# Nanobody variants against peptidyl-prolyl cis-trans isomerase C

Target, peptidyl-prolyl cis-trans isomerase C: MAKTAAALHILVKEEKLALDLLEQIKNGADFGKLAKKHSICPSGKRGGDLGEFRQGQMVPAFDKVVFSCPVLEPTGPLHTQFGYHIIKVLYRN

Starting nanobody, numbered sequentially rather than by an antibody scheme: QLQLVESGGGLVQAGGSMRLSCAASRNIANDYVGWHRQAPGKQRELVAKIWGGTITYADSVKGRFTISRDNTKNTVYLQMNSLKVEDTAVYYCAAIDEDGVARYWGQGTQVTVSS

A model of the two together, with the target as the first chain:
Amino acid sequence: MAKTAAALHILVKEEKLALDLLEQIKNGADFGKLAKKHSICPSGKRGGDLGEFRQGQMVPAFDKVVFSCPVLEPTGPLHTQFGYHIIKVLYRN
Amino acid sequence: QLQLVESGGGLVQAGGSMRLSCAASRNIANDYVGWHRQAPGKQRELVAKIWGGTITYADSVKGRFTISRDNTKNTVYLQMNSLKVEDTAVYYCAAIDEDGVARYWGQGTQVTVSS
């Protein structure tokens, strides 16, 4: 009944950096390496790996994007009070 | 994972004071933490929040409620003074992790203000 998804994540403070990273990932750069280098949040140490989560577990803006965006396509930047997020959904169940 | 447990609710007469506690299962010094409330038949509303050095209050509680944090106890408090019948609600603690992604809720604690 409840849907699940797994995603990779990068959080940065500046929109320009987020856009640059997103372009690099779209051109084949390793998401995980960029997350370890640039992401300012704890998941960055794990290559941006958020693990698997249920629909409704995340803040609403993030949850909506994760359950609607194309799988395996880097998406963003999503702006929140925490900064600019880049998201790559690995799978949905 | 983060568990939040609210306590301190109960029955109080109008004009009285009450302090709510939100105990966390880990250090939350850098997390966003907010108090919300939901009165019967109404939508849940933000009452107060603390994140970094910034504290914000809803207009309806400014000057009467104070949010504070004790990082040595992994606890966030809501001091409620000059309570009104309109403050009657279930009060919930919420936190958003340092990724800015995962949101956690406590079970809620009932506050009832009688005239």
């Amino acid at each position: 009944m409840a849907k699940t998804a797994a995603a990779l994540h990068i959080l940065v403070k500046e929109e320009k950096l987020a856009l640059d990273l997103l372009e690099q990932i779209k051109n084949g750069a390793d998401f995980g390496k960029l997350a370890k280098k640039h992401s300012i949040c704890p998941s960055g140490k794990r290559g941006g790996d958020l693990g698997e989560f249920r629909q409704g577990q995340m803040v609403p803006a993030f949850d909506k994007v994760v359950f609607s965006c194309p799988v395996l396509e880097p998406t963003g930047p999503l702006h929140t009070q925490f900064g600019y997020h880049i998201i790559k959904v690995l799978y949905r169940n | 994972q983060l568990q939040l447990v609210e306590s301190g609710g109960g029955l109080v007469q109008a004009g009285g004071s009450m302090r709510l506690s939100c105990a966390a299962s880990r250090n939350i010094a850098n997390d966003y933490v907010g108090w919300h409330r939901q009165a019967p038949g109404k939508q849940r509303e933000l009452v107060a929040k603390i994140w970094g050095g910034t504290i914000t209050y809803a207009d309806s509680v400014k000057g009467r409620f104070t949010i504070s944090r004790d990082n040595t106890k992994n606890t966030v408090y809501l001091q409620m003074n000059s309570l009104k019948v309109e403050d009657t609600a279930v009060y919930y603690c919420a936190a958003i992790d340092e990724d800015g992604v995962a949101r956690y809720w406590g079970q809620g604690t009932q506050v009832t203000v009688s005239s």

All structures and binding effects here are computed predictions, not measurements.

## 1. I96->L/E98->S/Y104->F

Q: The starting design is the first baseline. In its CDR3 loop, I96 rests on target V59 and F82, E98 meets target P42, and Y104 grazes target Q57. Does I96->L/E98->S/Y104->F give tighter, looser or the same predicted binding?

A: Much looser, so the baseline stays. The model finds no reliable bound arrangement, leaving no contacts to show which mutation is responsible.

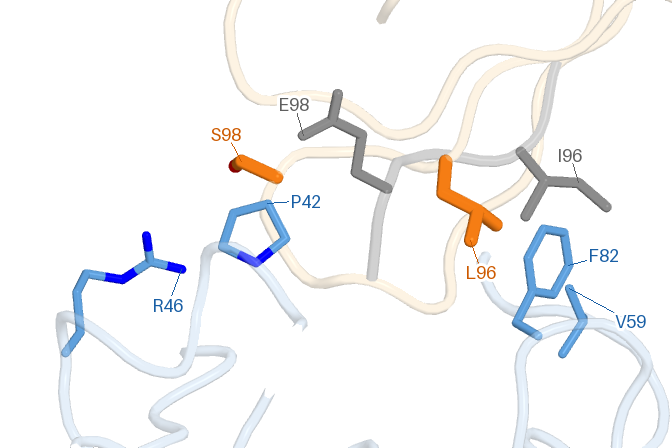
I96->L/E98->S near target P42, R46, V59 and F82, with old side chains gray, new ones orange and target residues blue. Each close-up shows one of several predicted models, with close polar atoms joined by dashes; some don't hold up in repeat predictions, and the text doesn't count them.

## 2. D99->L/V101->Y

Q: Binder D99 touches target C41 and hydrogen-bonds to the backbone and side chain of target S43. Binder V101 sits against target H9, M58 and F62, with a backbone-to-backbone hydrogen bond to target V59. Does D99->L/V101->Y gain or lose predicted affinity?

A: It loses a great deal and is dropped. No credible complex emerges. Leucine cannot make aspartate's side-chain hydrogen bonds, and tyrosine may overfill valine's space, so either could contribute.

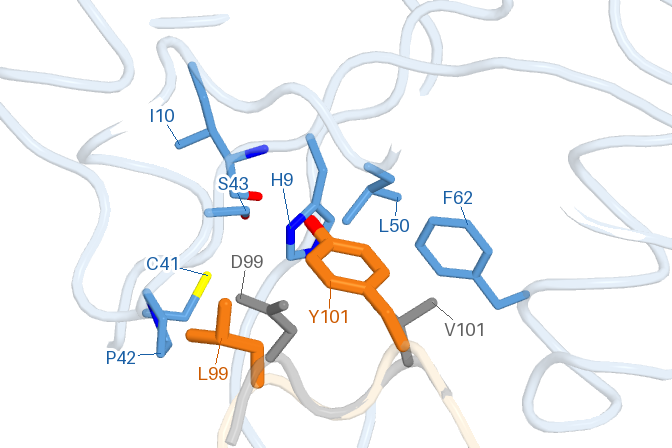
D99->L/V101->Y overlaid on the baseline's pose, near target H9, C41, S43 and F62.

## 3. Y32->L/R103->L

Q: Binder Y32, in CDR1, lies against target Q81 and F82. Binder R103, in CDR3, touches target V59 and P60, and its backbone hydrogen-bonds to that of target Q57. Suppose Y32->L/R103->L were present. Would this be a poorer binder?

A: No, it is predicted to be a better one, and it becomes the baseline. L32 keeps the same partners, while L103 retains target Q57 and V59 but leaves P60. Leucine may suit the nonpolar V59 better than a charged arginine does, though neither mutation is tested alone.

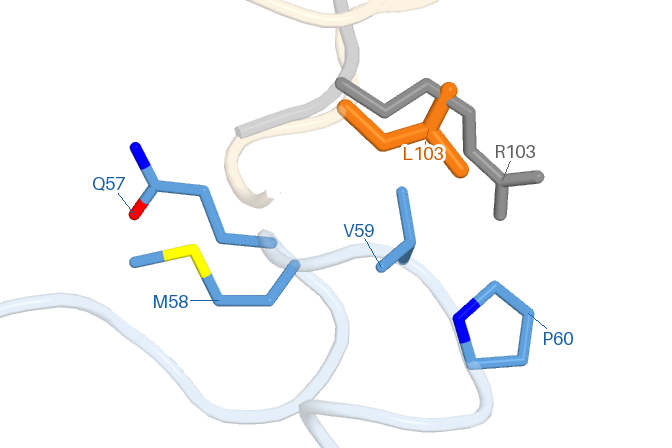
R103->L beside target Q57, M58, V59 and P60.

## 4. K49->Q/A102->R/L103->N

Q: Binder K49, in CDR2, hydrogen-bonds to target Q81. In CDR3, A102 brushes target Q57 and M58, while L103 contacts target Q57 and V59. Say whether K49->Q/A102->R/L103->N hurts or helps predicted binding.

A: It helps, and all three mutations enter the baseline. R102 lies against target M58 and hydrogen-bonds to the backbone of target L50. Q49 only grazes target Q81, and N103 keeps leucine's contacts. Arginine's longer reach is a plausible source of the gain, but its effect is not isolated.

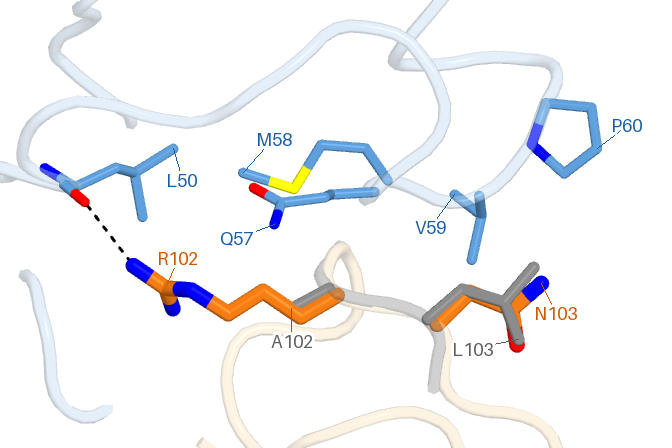
A102->R/L103->N with target L50, Q57, M58 and V59.

## 5. E98->L

Q: Binder E98 rests against P42, in a target helix. Give a verdict on E98->L: tighter, looser or the same predicted binding?

A: Far looser, so E98 stays. Leucine still touches target P42, and the contacts do not explain the loss. Glutamate's negative charge may matter, perhaps through longer-range attraction to target R46.

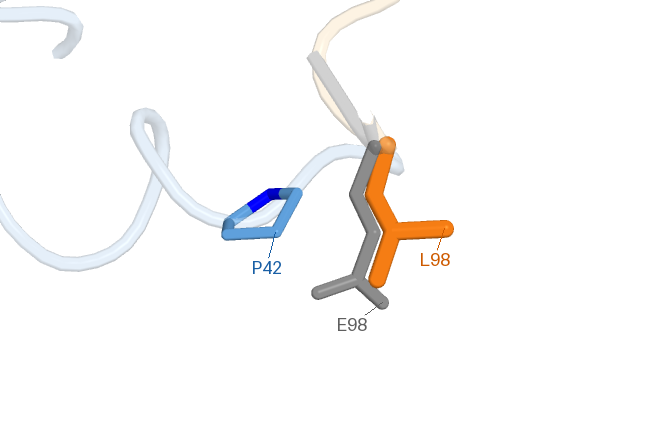
E98->L next to target P42.

## 6. R102->P

Q: Binder R102 reaches the backbone of target L50 and leans on target M58. Would you expect R102->P to gain or lose affinity relative to the baseline?

A: Predicted affinity falls sharply, and R102 is kept. The nanobody can no longer be placed reliably. Proline lacks arginine's reach and hydrogen-bond donors, and its ring may also distort the CDR3 backbone.

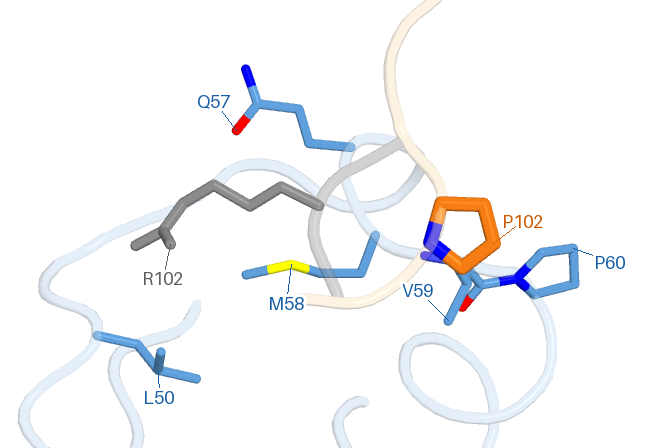
R102->P overlaid on the baseline's pose, near target L50, Q57, M58 and V59.

## 7. L32->Y/R102->E

Q: In this baseline, binder L32 touches target F82, and binder R102 engages target L50 and M58. Would L32->Y/R102->E make a poorer binder?

A: Yes, a poorer one in the prediction, so neither mutation is kept. Y32 contacts target Q81 and F82. E102 still meets target M58 but loses the hydrogen bond to target L50, probably because glutamate cannot donate one to a backbone carbonyl. The tyrosine may share in the loss.

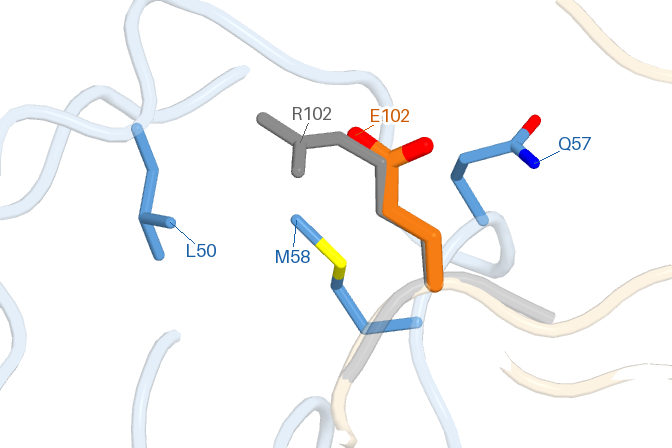
R102->E beside target L50, Q57 and M58.

## 8. E98->Y

Q: Binder E98 holds an acidic side chain against target P42. Does the aromatic replacement E98->Y hurt or help modelled binding?

A: It hurts greatly, and the baseline stands. Tyrosine still meets target P42, and binder Q49 even gains a hydrogen bond to target Q81, so the contacts offer no explanation. Leucine and tyrosine both remove the negative charge, which supports the inference that it matters.

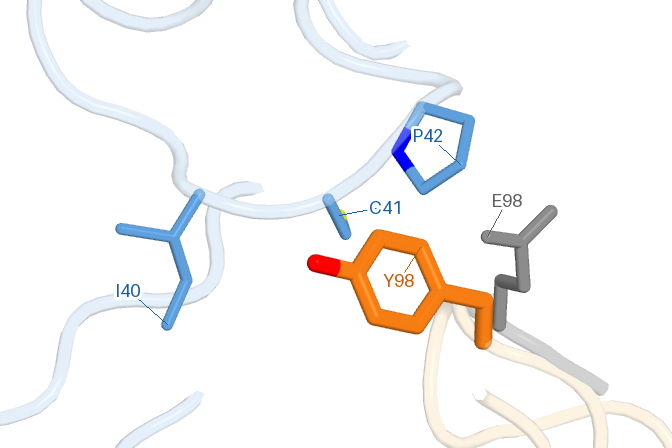
E98->Y with target I40, C41 and P42.

## 9. D99->G/G100->R/N103->D

Q: Binder D99 hydrogen-bonds to target S43 and touches target C41 and L50. Binder G100 skims target V59, F82 and H85, while binder N103 contacts target Q57 and V59. Is predicted binding tighter, looser or the same with D99->G/G100->R/N103->D?

A: Much looser, and the variant is set aside. It has no dependable bound structure. Losing aspartate's hydrogen bonds, crowding glycine's spot with arginine and placing a charge beside target V59 are all possible causes.

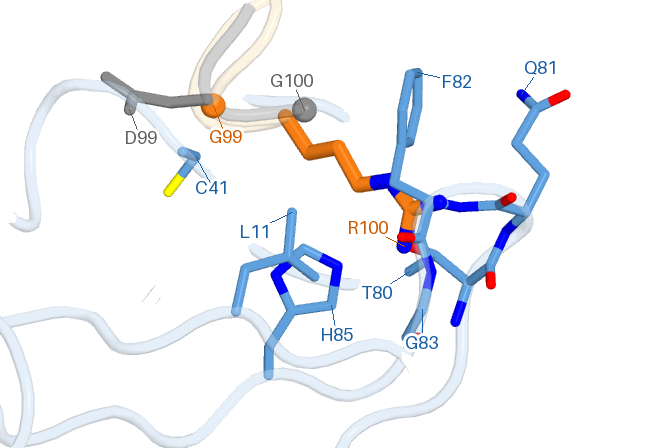
D99->G/G100->R overlaid on the baseline's pose, near target L11, C41, F82 and H85.

## 10. D99->L

Q: Binder D99 sits among target C41, S43 and L50, hydrogen-bonding to the serine's backbone and side chain. Does D99->L alone gain or lose predicted affinity?

A: It loses heavily, so D99 remains. The model settles on no convincing complex. This mutation is damaging even without the V101->Y that accompanies it in variant 2, probably because a hydrocarbon side chain cannot replace the hydrogen bonds to target S43.

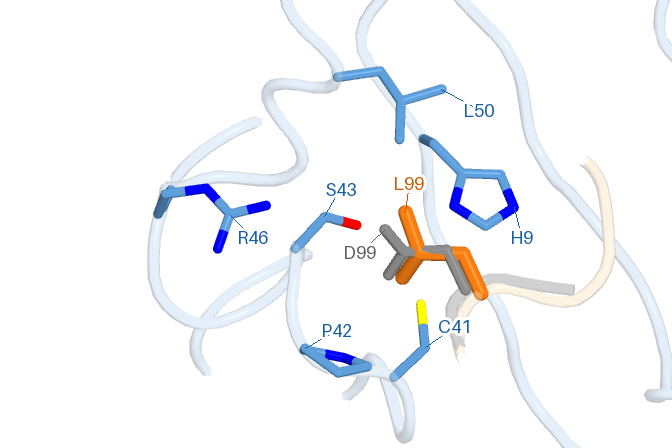
D99->L overlaid on the baseline's pose, near target C41, S43, R46 and L50.

## 11. I96->L/R102->K

Q: Binder I96 lies against target V59 and F82, and binder R102 contacts target L50 and M58. Suppose the nanobody carried I96->L/R102->K. Would it bind more poorly?

A: Yes, far more poorly by prediction, and the baseline is unchanged. Both swaps are chemically conservative, yet no trustworthy binding mode appears. I96->L also occurs in variant 1, hinting that isoleucine's branching matters, but lysine may equally be a poor substitute for arginine.

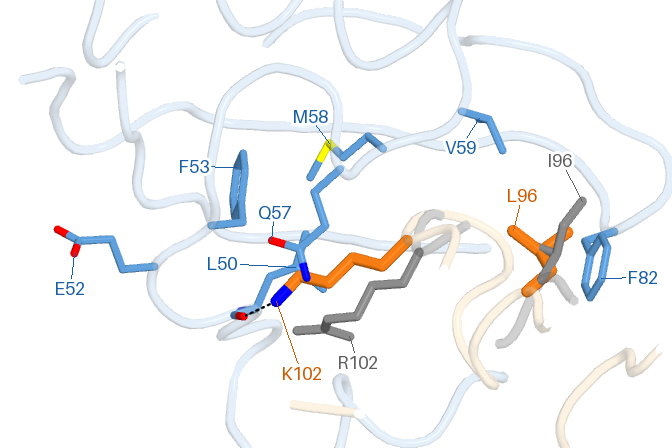
I96->L/R102->K with target L50, M58, V59 and F82.

## 12. N103->L

Q: Binder N103 pairs its backbone with that of target Q57 and touches target V59. Say whether N103->L hurts or helps computed binding.

A: It helps, and L103 returns to the baseline. Leucine keeps the same contacts, while binder Q49 gains a hydrogen bond to target Q81. A nonpolar side chain probably suits target V59 better than an amide does. This suggests that variant 4 improves despite its L103->N mutation.

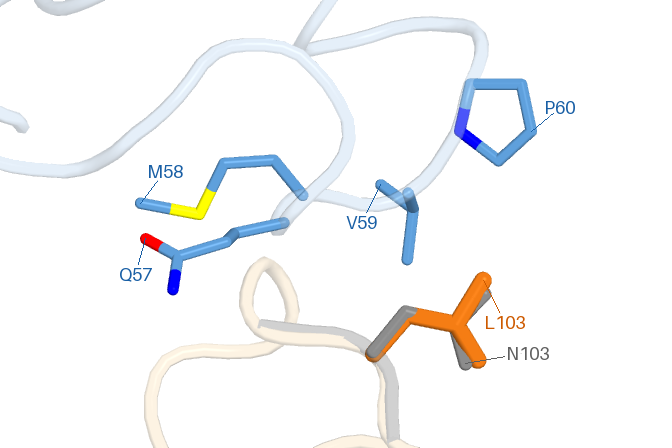
N103->L beside target Q57, M58, V59 and P60.

## 13. L32->Y/D99->H

Q: Binder L32 now touches target Q81 and F82, and binder D99 contacts target C41, S43 and L50. Give a verdict on L32->Y/D99->H: tighter, looser or the same predicted binding?

A: Far looser, so both mutations are discarded. No reliable placement is found. Histidine is bulkier than aspartate and lacks its negative charge, making it the likelier cause, especially as variant 7 still forms a modelled complex with Y32.

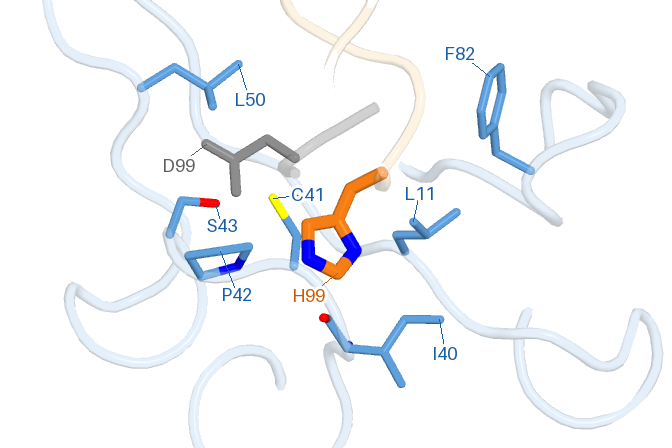
D99->H near target C41, P42, S43 and L50.

## 14. L32->F/G100->I/V101->I

Q: Binder L32 meets target Q81 and F82, and binder G100 lightly touches target V59, F82 and H85. Binder V101 nestles among target H9, L50, M58 and F62, bonding through its backbone to target V59. Does L32->F/G100->I/V101->I gain or lose predicted affinity?

A: It loses a great deal, and the baseline holds. The bound arrangement becomes uncertain. Every mutation adds bulk, so crowding is a reasonable inference, though it cannot be pinned on one position.

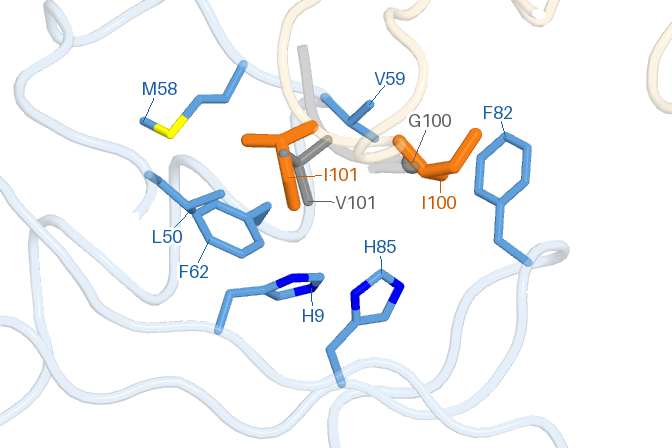
G100->I/V101->I among target H9, M58, F62, F82 and H85.

## 15. L32->V/R102->S/L103->F

Q: Binder L32 rests on target Q81 and F82, binder R102 on target L50 and M58, and binder L103 on target Q57 and V59. With L32->V/R102->S/L103->F, would this become a poorer binder?

A: Yes, it is predicted to be much poorer and is not carried forward. There is no credible complex to inspect. Serine is probably too short to reach target L50, while valine and phenylalanine may fit less well than the leucines they replace.

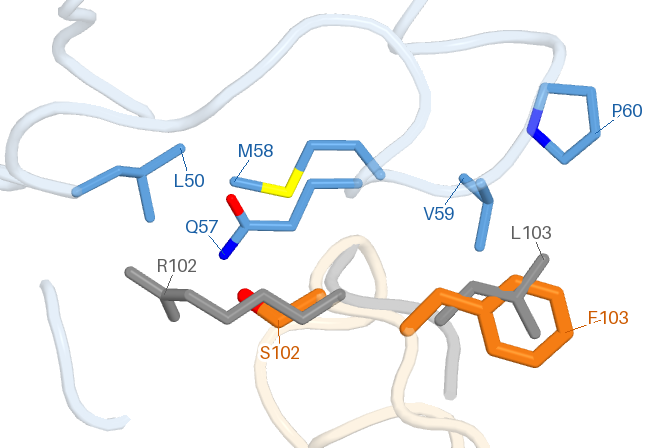
R102->S/L103->F with target L50, Q57, M58 and V59.

## 16. I96->M/G100->P

Q: Binder I96 presses against target V59 and F82, while binder G100 passes close to both and to target H85. Does I96->M/G100->P hurt or help predicted binding?

A: It hurts severely, and the baseline is retained. The model yields no dependable docked structure. Methionine gives up isoleucine's compact branching, and proline may forbid a loop shape that glycine allows. Either could be responsible.

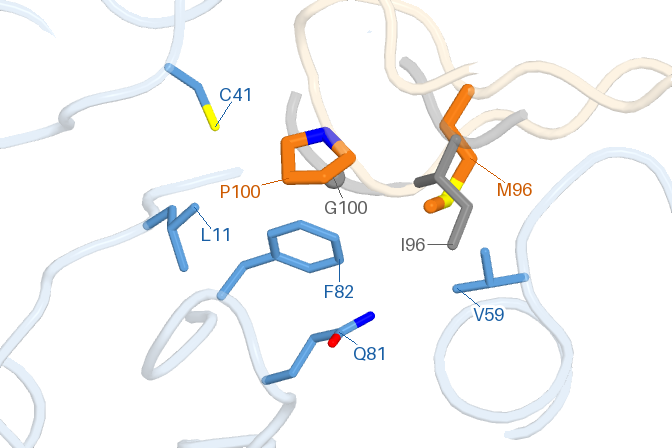
I96->M/G100->P near target L11, C41, V59 and F82.

## The resulting design

Variant 12 is the best overall, with far better predicted binding than the start and a confidently modelled interface. It carries Y32->L/K49->Q/A102->R/R103->L.

Final sequence: QLQLVESGGGLVQAGGSMRLSCAASRNIANDLVGWHRQAPGKQRELVAQIWGGTITYADSVKGRFTISRDNTKNTVYLQMNSLKVEDTAVYYCAAIDEDGVRLYWGQGTQVTVSS

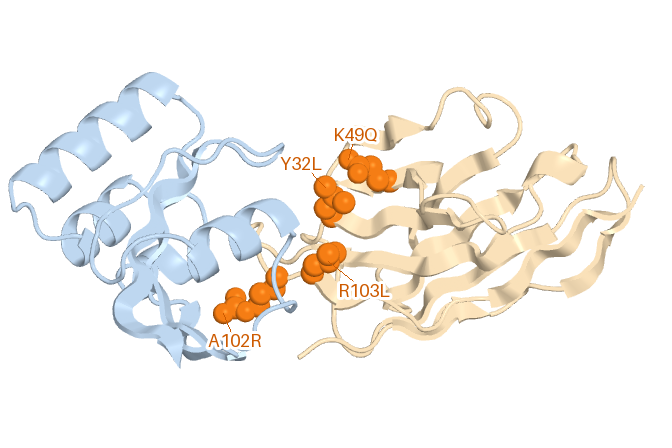
The final complex, with the target pale blue, the binder pale orange and side chains that differ from the start as orange spheres.

## What this target wants from a binder

The predictions favor an interface carried mainly by CDR3. Single mutations support binder E98 beside target P42, binder D99 hydrogen-bonded to target S43, and nonpolar binder L103 against target V59. The best design also has a long hydrogen-bond donor, R102, reaching the backbone of target L50.

Evidence for keeping binder I96, G100 and V101 comes only from combined mutations. It points to branched nonpolar side chains at 96 and 101 and no side chain at 100, with the backbones of binder 101 and 103 pairing with target V59 and Q57. Outside CDR3, binder L32 and W51 cover target Q81 and F82, and binder Q49 adds a hydrogen bond to target Q81.

The predictions disfavor replacing the binder's acids at 98 and 99, putting proline at 102 and, less certainly, adding bulk at 100 or 101.